Mutating a minibinder against an SGNH hydrolase-type esterase

The surface our binder covers is a stretch of helix and the loops beside it, a mixture of hydrophobic, polar and charged side chains. It belongs to the target, an SGNH hydrolase-type esterase domain-containing protein from Halieaceae. Every structure and every change in binding that we discuss is the prediction of a computational model, and none is an experimental observation.

Here is the target: MFRLFILMLLLSAPSHSASYWLFGDSLSSDAGAWSSKVGFHINNVAQAGSMITQSDIPRQVSCAKREVIYWLGTNDAGDGVSEGLYKLALRDHMQFLSGRDCDVWLVLPVLVTLSPELEQRTRDARQWSKAVAKEYDNVTVLSAPYLTADTIDGLHPTDNRHGIIARWITKKLAVG

And here is the starting binder, 63 residues long: MKYRRRYRLVYLDDDGKQKQVPFSAPPEWNDFSIDKAKEILADMLFGGDLDRIKKLEVIGLEN

The predicted pose of the binder on its target:
Amino acid sequence: MFRLFILMLLLSAPSHSASYWLFGDSLSSDAGAWSSKVGFHINNVAQAGSMITQSDIPRQVSCAKREVIYWLGTNDAGDGVSEGLYKLALRDHMQFLSGRDCDVWLVLPVLVTLSPELEQRTRDARQWSKAVAKEYDNVTVLSAPYLTADTIDGLHPTDNRHGIIARWITKKLAVG
Amino acid sequence: MKYRRRYRLVYLDDDGKQKQVPFSAPPEWNDFSIDKAKEILADMLFGGDLDRIKKLEVIGLEN
Repeated sequence: MFRLFILMLLLSAPSHSASYWLFGDSLSSDAGAWSSKVGFHINNVAQAGSMITQSDIPRQVSCAKREVIYWLGTNDAGDGVSEGLYKLALRDHMQFLSGRDCDVWLVLPVLVTLSPELEQRTRDARQWSKAVAKEYDNVTVLSAPYLTADTIDGLHPTDNRHGIIARWITKKLAVG
Repeated sequence: MKYRRRYRLVYLDDDGKQKQVPFSAPPEWNDFSIDKAKEILADMLFGGDLDRIKKLEVIGLEN
């Protein structure tokens, strides 16, 4: 009994072959982004300029064999979107994904330190995403190793930083 | 099982630019008039300023 129980636990190693939906913006959609540097399958629907408050989750999304990587909110912060609108839209997305039995890896909007105003807006958006994520049992919050100092234009990461992000998220998803 | 109304809110942002956002409301909103839903949204989002809301329409139902 104990030997069979132990063997069954060892044989039930976590599956790492799940496909991922990727919702995101240019941090995830640009040529050479971290999403092109990972070894797992991504159905990448990220689009440059995407905002939480101006996008919708495709109604056909199903997560029976897929998990979700969700990395949005930086453009909402850059556009000065209010807390109320940000949370309204983010709750809509998380409620929909929860209803589809999706496990969601919510990557916080990045902290952009180009100016005090933008830094504050992105810090606020990070707090709003954390607060909404706590309302959903299927949402896990991640904070990417983004650095404004390691970007080509004050926002978009260098190729090397994208590689760092790709290795980081691969480790996070493997641990589960 | 209760269906949720899905709305589209057309609003003015802080810079006066027109934007829109779809969302599914809690089932309690199924009994609300459009005017009541607008009042709630203005209170939630715009400090009660109804002039920030340009349009609110039901665009579907969801589970």

The target's helical stretch presents Gly84, Leu85, Leu88, Ala89, Asp92, Gln95 and Phe96, while its loops supply Thr53, Gln54, Asp56 and Arg59. The binder faces this site with three strands and a helix. Each trial mutates the running best, initially the starting design, and is compared with it.

We begin in the binder's first strand, with Tyr11 to Phe, which scores far below the starting design. The tyrosine hydrogen bonds to the target's Gln54 and packs against its Leu85. Phenylalanine keeps the ring but lacks the hydroxyl, and the model can no longer place the binder reliably. The hydroxyl seems to matter, though without a dependable structure we cannot say exactly how.

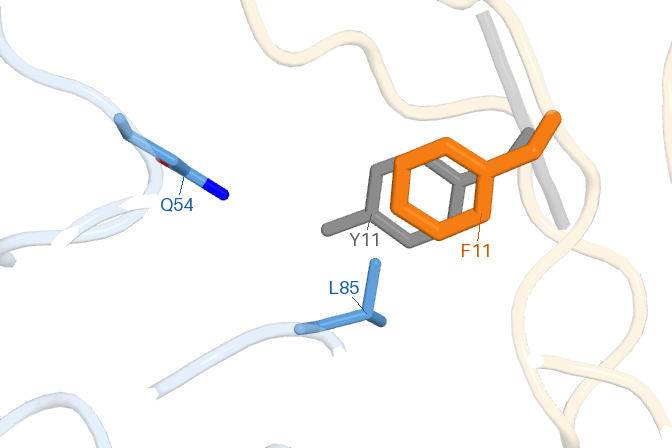
Tyr11 to Phe beside the target's Gln54 and Leu85, with the old side chain in gray, the new one in orange and target residues in blue. These views use one predicted model apiece and draw its polar contacts as dashes; the text counts only contacts that most of the models share.

The second trial combines Arg4 to Ile with Val21 to Ile, and ranks about level with the running best. In the binder's first strand, Arg4 only grazes the target's Gln95, and its replacement makes no lasting contact. In the second strand, Val21 brushes the target's Thr53, Leu85, Leu88 and Ala89, whereas the larger isoleucine packs against Thr53, Leu88 and Ala89. The mutations may offset each other, or both may be neutral. Neither is kept.

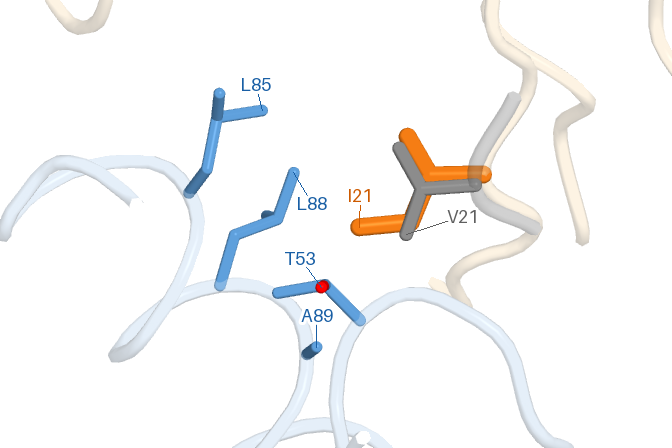
Val21 to Ile, with the target's Thr53, Leu85, Leu88 and Ala89.

Next is Glu62 to Leu, in the binder's third strand, and it is expected to hurt badly. The glutamate forms a salt bridge with the target's Arg59, which leucine gives up to pack against the target's Phe96. Elsewhere, the binder's Val21 settles against Ala89 and its Ser24 gains a hydrogen bond to Asp92, but its Tyr11 loses the bond to Gln54 and its Phe23 leaves Asp92. Hydrophobic contact here looks like a poor exchange for a charge pair.

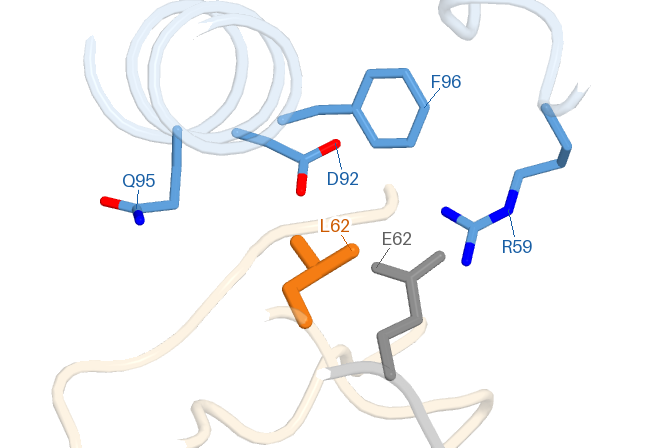
Glu62 to Leu, with the target's Arg59, Asp92, Gln95 and Phe96.

Lys19 to Ser, in the binder's second strand, ranks worse than the running best. The long, positive lysine reaches the target's Asp79 to form a salt bridge. The short serine instead hydrogen bonds to the target's Gln54, and the binder's Tyr11 loses its own bond to that residue. The new interaction apparently does not repay what is lost.

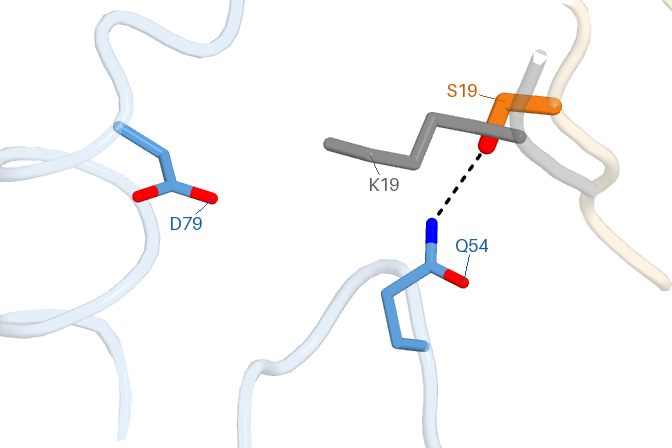
Lys19 to Ser, with the target's Gln54 and Asp79.

At the same position, Lys19 to Tyr also scores below the running best. The ring hardly reaches the target's Gln54, and again both the bridge to Asp79 and the Tyr11 hydrogen bond disappear. Since the small and large replacements share these losses, we cannot tell which loss matters more.

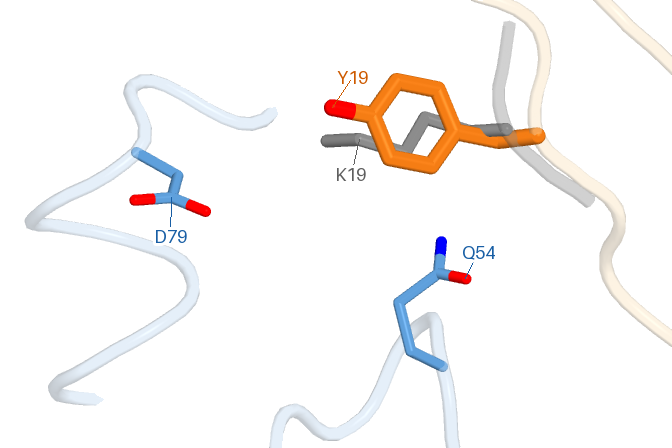
Lys19 to Tyr, with the target's Gln54 and Asp79.

With Ser33 to Pro, in a binder loop, the ranking is essentially unchanged. Neither residue stays in contact with the target. Proline restricts the backbone, but that brings no evident advantage here, so the serine stays.

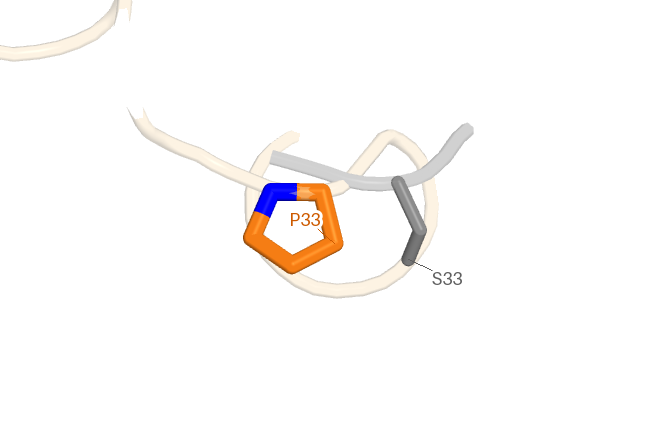
Ser33 to Pro, with no target residue near enough to be drawn.

The seventh trial pairs Pro22 to Lys with Leu45 to Trp, and ranks far worse. Pro22, in the binder's second strand, lightly touches the target's Asp56 and Asp92. Leu45, in its second helix, packs against the target's Gly84 and Leu85. With both mutated, the model finds no convincing arrangement of the complex. Tryptophan could be too bulky for a spot so close to the target's helix, but this trial cannot separate the mutations.

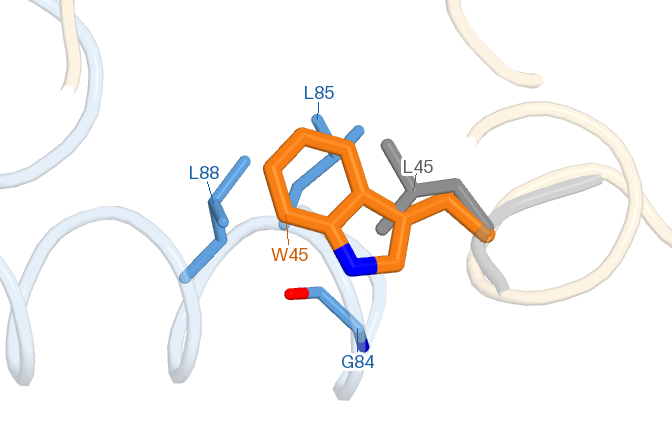
Leu45 to Trp, laid onto the earlier design's pose, with the target's Gly84, Leu85 and Leu88.

Tyr11 to Met together with Lys19 to His scores far below the running best, which is still the starting design. Again the binder's placement is uncertain. Methionine lacks the ring and hydroxyl that meet the target's Leu85 and Gln54, and histidine, shorter than lysine and mostly uncharged, is a poorer partner for the target's Asp79. Either mutation, or both, could be responsible.

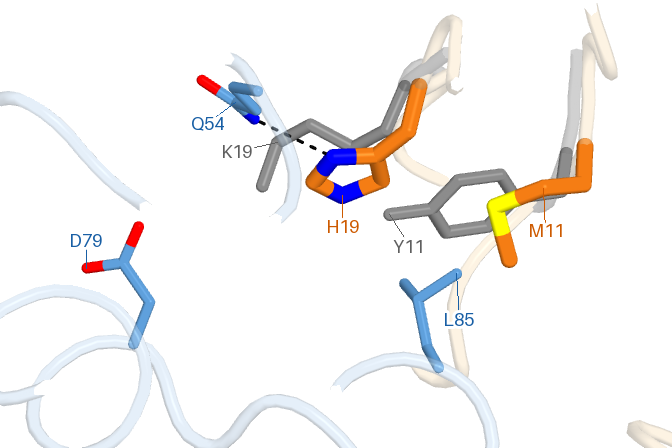
Lys19 to His and Tyr11 to Met, with the target's Gln54, Asp79 and Leu85.

Now take Asp13 to Asn, in the binder's first strand. It is expected to help, and it gives us a new running best. Neither side chain holds a contact with the target, and the binder's Lys19 actually loses its bridge to Asp79, so the contacts do not explain the gain. Removing a negative charge may suit a site with several aspartates. We also learn that a design can rank well without that bridge, so its loss alone may not explain the Lys19 results.

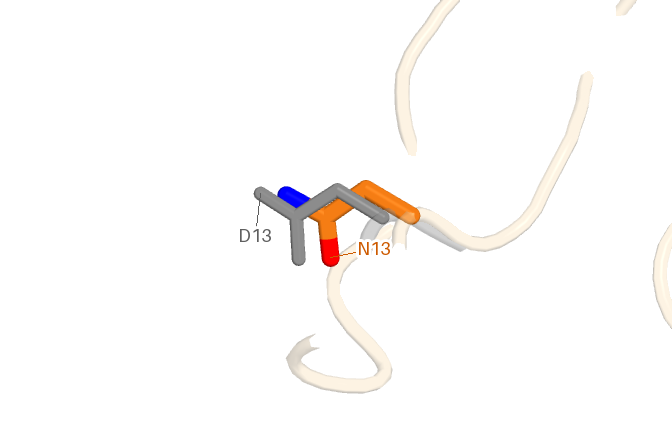
Asp13 to Asn, with no target residue within drawing range.

On that background, Asp15 to Asn with Val21 to Ile ranks better, and both are carried forward. Position 15, in a binder loop, has no persistent target contact before or after. Ile21 again turns the valine's glancing contacts into packing against the target's Thr53, Leu88 and Ala89. Fuller packing and less negative charge are both plausible contributors, but neither mutation is tested alone, and the earlier pair containing Ile21 brought no gain.

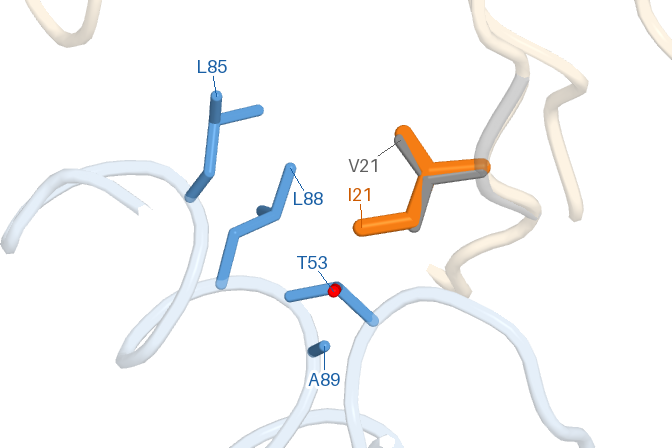
Val21 to Ile, shown among the target's Thr53, Leu85, Leu88 and Ala89.

Phe23 to Tyr, in the binder's second strand, falls far below the running best. The phenylalanine lies against the target's Leu88 and Asp92. Tyrosine keeps only the Leu88 contact, while the binder's Leu45 also comes to rest on that leucine. The added hydroxyl may fit poorly here and shift the ring.

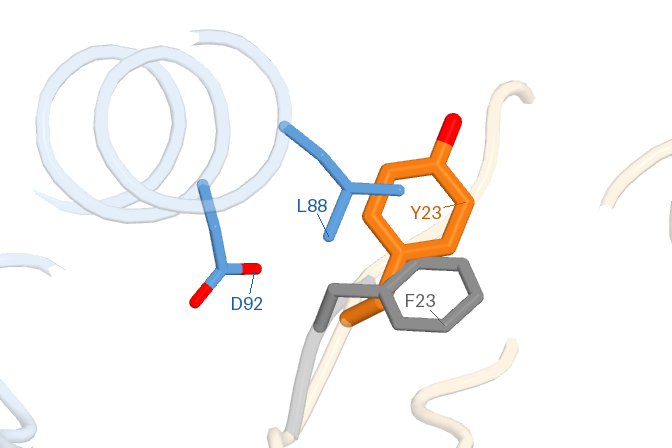
Phe23 to Tyr, with the target's Leu88 and Asp92.

One residue along, Ser24 to His is expected to hurt. The serine hydrogen bonds to the target's Asp92 through its backbone. Histidine keeps that bond, adds another to Asp92, and packs against the target's Gln95 and Phe96. However, the binder's Phe23 loses its contact with Asp92, so the larger side chain may be making its contacts at its neighbor's expense.

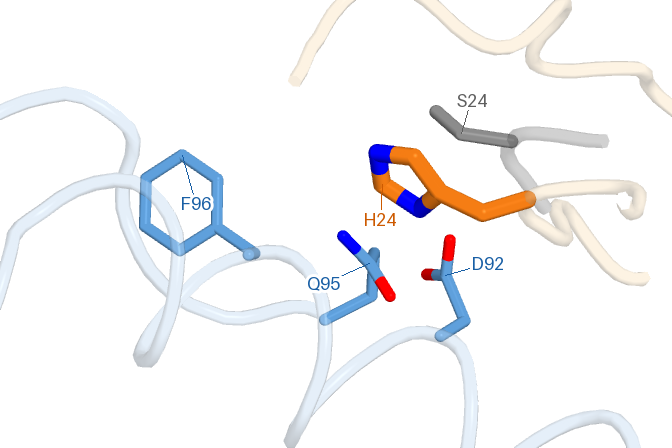
Ser24 to His, with the target's Asp92, Gln95 and Phe96.

Pro22 to Lys, this time alone, scores above the running best and is kept. Like the proline, the lysine only skims the target's Asp56 and Asp92. Nearby, the binder's Gln20 gains a backbone hydrogen bond to the target's Gln54, while its Ile21 moves off Thr53. Replacing proline may let the strand settle differently, and a positive charge may suit the aspartates even without a salt bridge. This casts suspicion on Trp45 in the seventh trial, although the background has since changed.

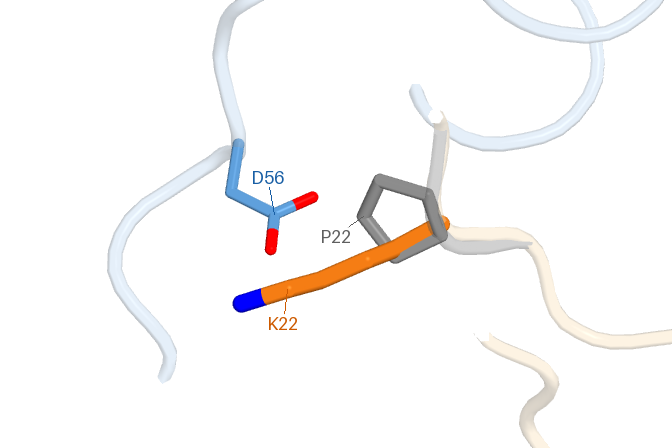
Pro22 to Lys, with the target's Asp56.

Glu62 to Arg ranks far worse than this new running best. The salt bridge with the target's Arg59 gives way to positive charges side by side. The new arginine packs against the target's Phe96, the binder's Ile21 gains contact with Thr53 and Leu85, and its Arg6 is no longer close to Arg59, yet these shifts do not compensate. Both replacements at position 62 reach Phe96 and both lose the bridge, which suggests that the negative charge is what counts.

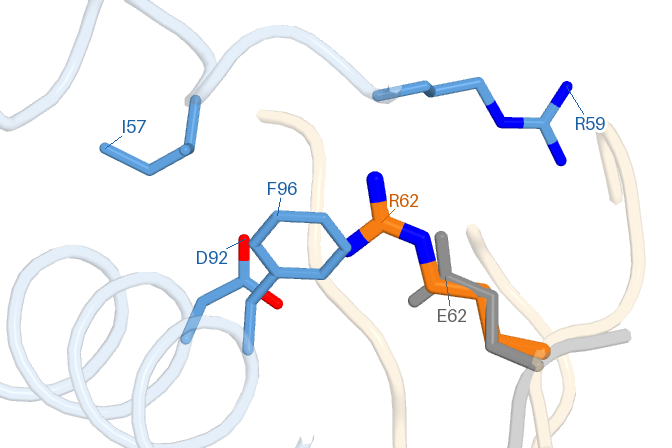
Glu62 to Arg, with the target's Ile57, Arg59, Asp92 and Phe96.

Phe23 to Ile is expected to hurt a great deal. Isoleucine packs against the same target residues as phenylalanine, Leu88 and Asp92, so the contacts alone offer no explanation. Taken with the tyrosine result, it suggests that this spot needs the particular shape of a flat, unsubstituted ring.

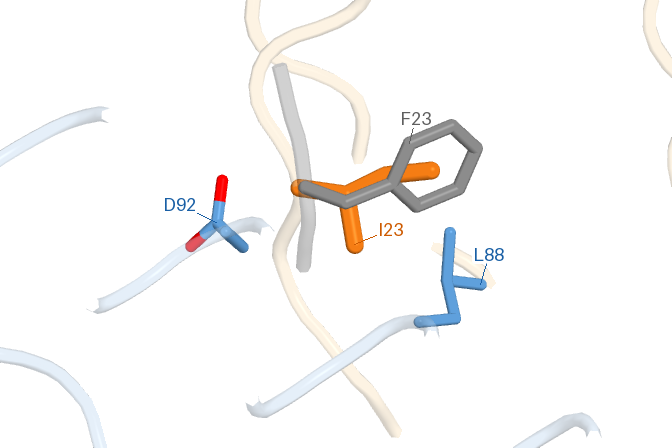
Phe23 to Ile, with the target's Leu88 and Asp92.

Arg6 to Leu, in the binder's first strand, scores far below the running best. The arginine forms salt bridges with the target's Asp56 and Asp92, despite lying near the positive Arg59. Leucine merely packs against Arg59. The binder's Arg4 gains a hydrogen bond to Gln95, but its Gln20 loses the bond to Gln54, and its Glu62 ends up near the like-charged Asp92. Arg6 probably both anchors the binder and balances the acidic groups around it.

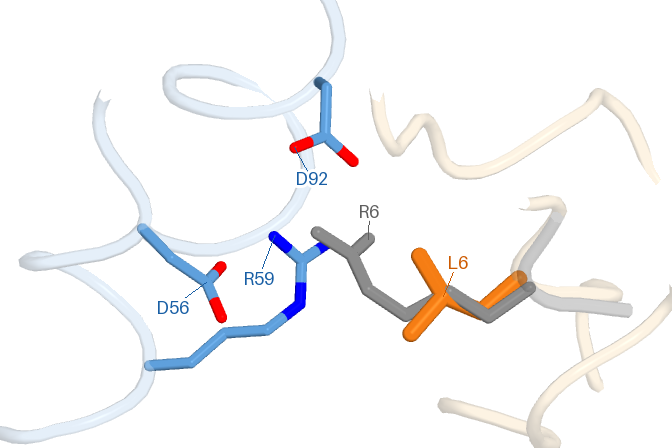
Arg6 to Leu, with the target's Asp56, Arg59 and Asp92.

The best design overall therefore carries Asp13 to Asn, Asp15 to Asn, Val21 to Ile and Pro22 to Lys. It ranks far better than the start, and the model is confident in its predicted interface.

Its sequence is: MKYRRRYRLVYLNDNGKQKQIKFSAPPEWNDFSIDKAKEILADMLFGGDLDRIKKLEVIGLEN

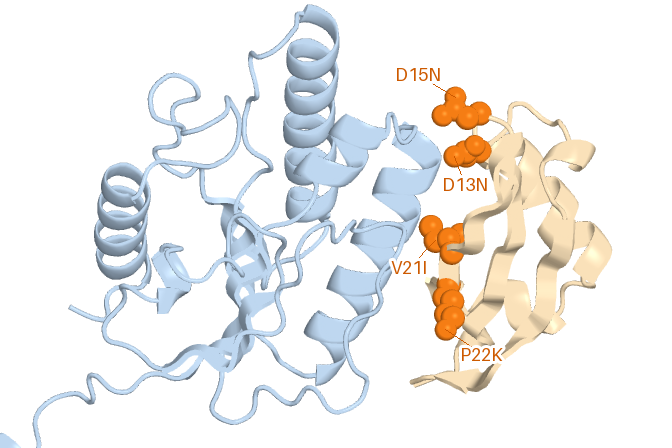
The whole final complex, with the target in pale blue, the binder in pale orange and the side chains that differ from the start as orange spheres.

So what does this target want from a binder? The predictions favor complementary charges: arginine at binder position 6 for the target's Asp56 and Asp92, and glutamate at 62 for its Arg59. Along the target's helix, they favor phenylalanine at 23 against Leu88 and Asp92, with aliphatic side chains alongside it, Ile21 on Leu88 and Ala89, and Leu45 on Gly84, Leu85 and Leu88. Tyrosine is preferred at 11, where it packs on Leu85, even though its hydrogen bond to Gln54 is absent from the final model. The backbone of the binder's second strand contributes too, with Gln20 bonding to Gln54 and the small Ser24 to Asp92.

Around that core, the predictions favor lysine at 19 and 22 and asparagine at 13, with less certain support for asparagine at 15. They argue against trading the salt bridges at 6 and 62 for hydrophobic contact, putting a positive charge at 62, altering the rings at 11 and 23, and adding bulk at 24 or, probably, at 45.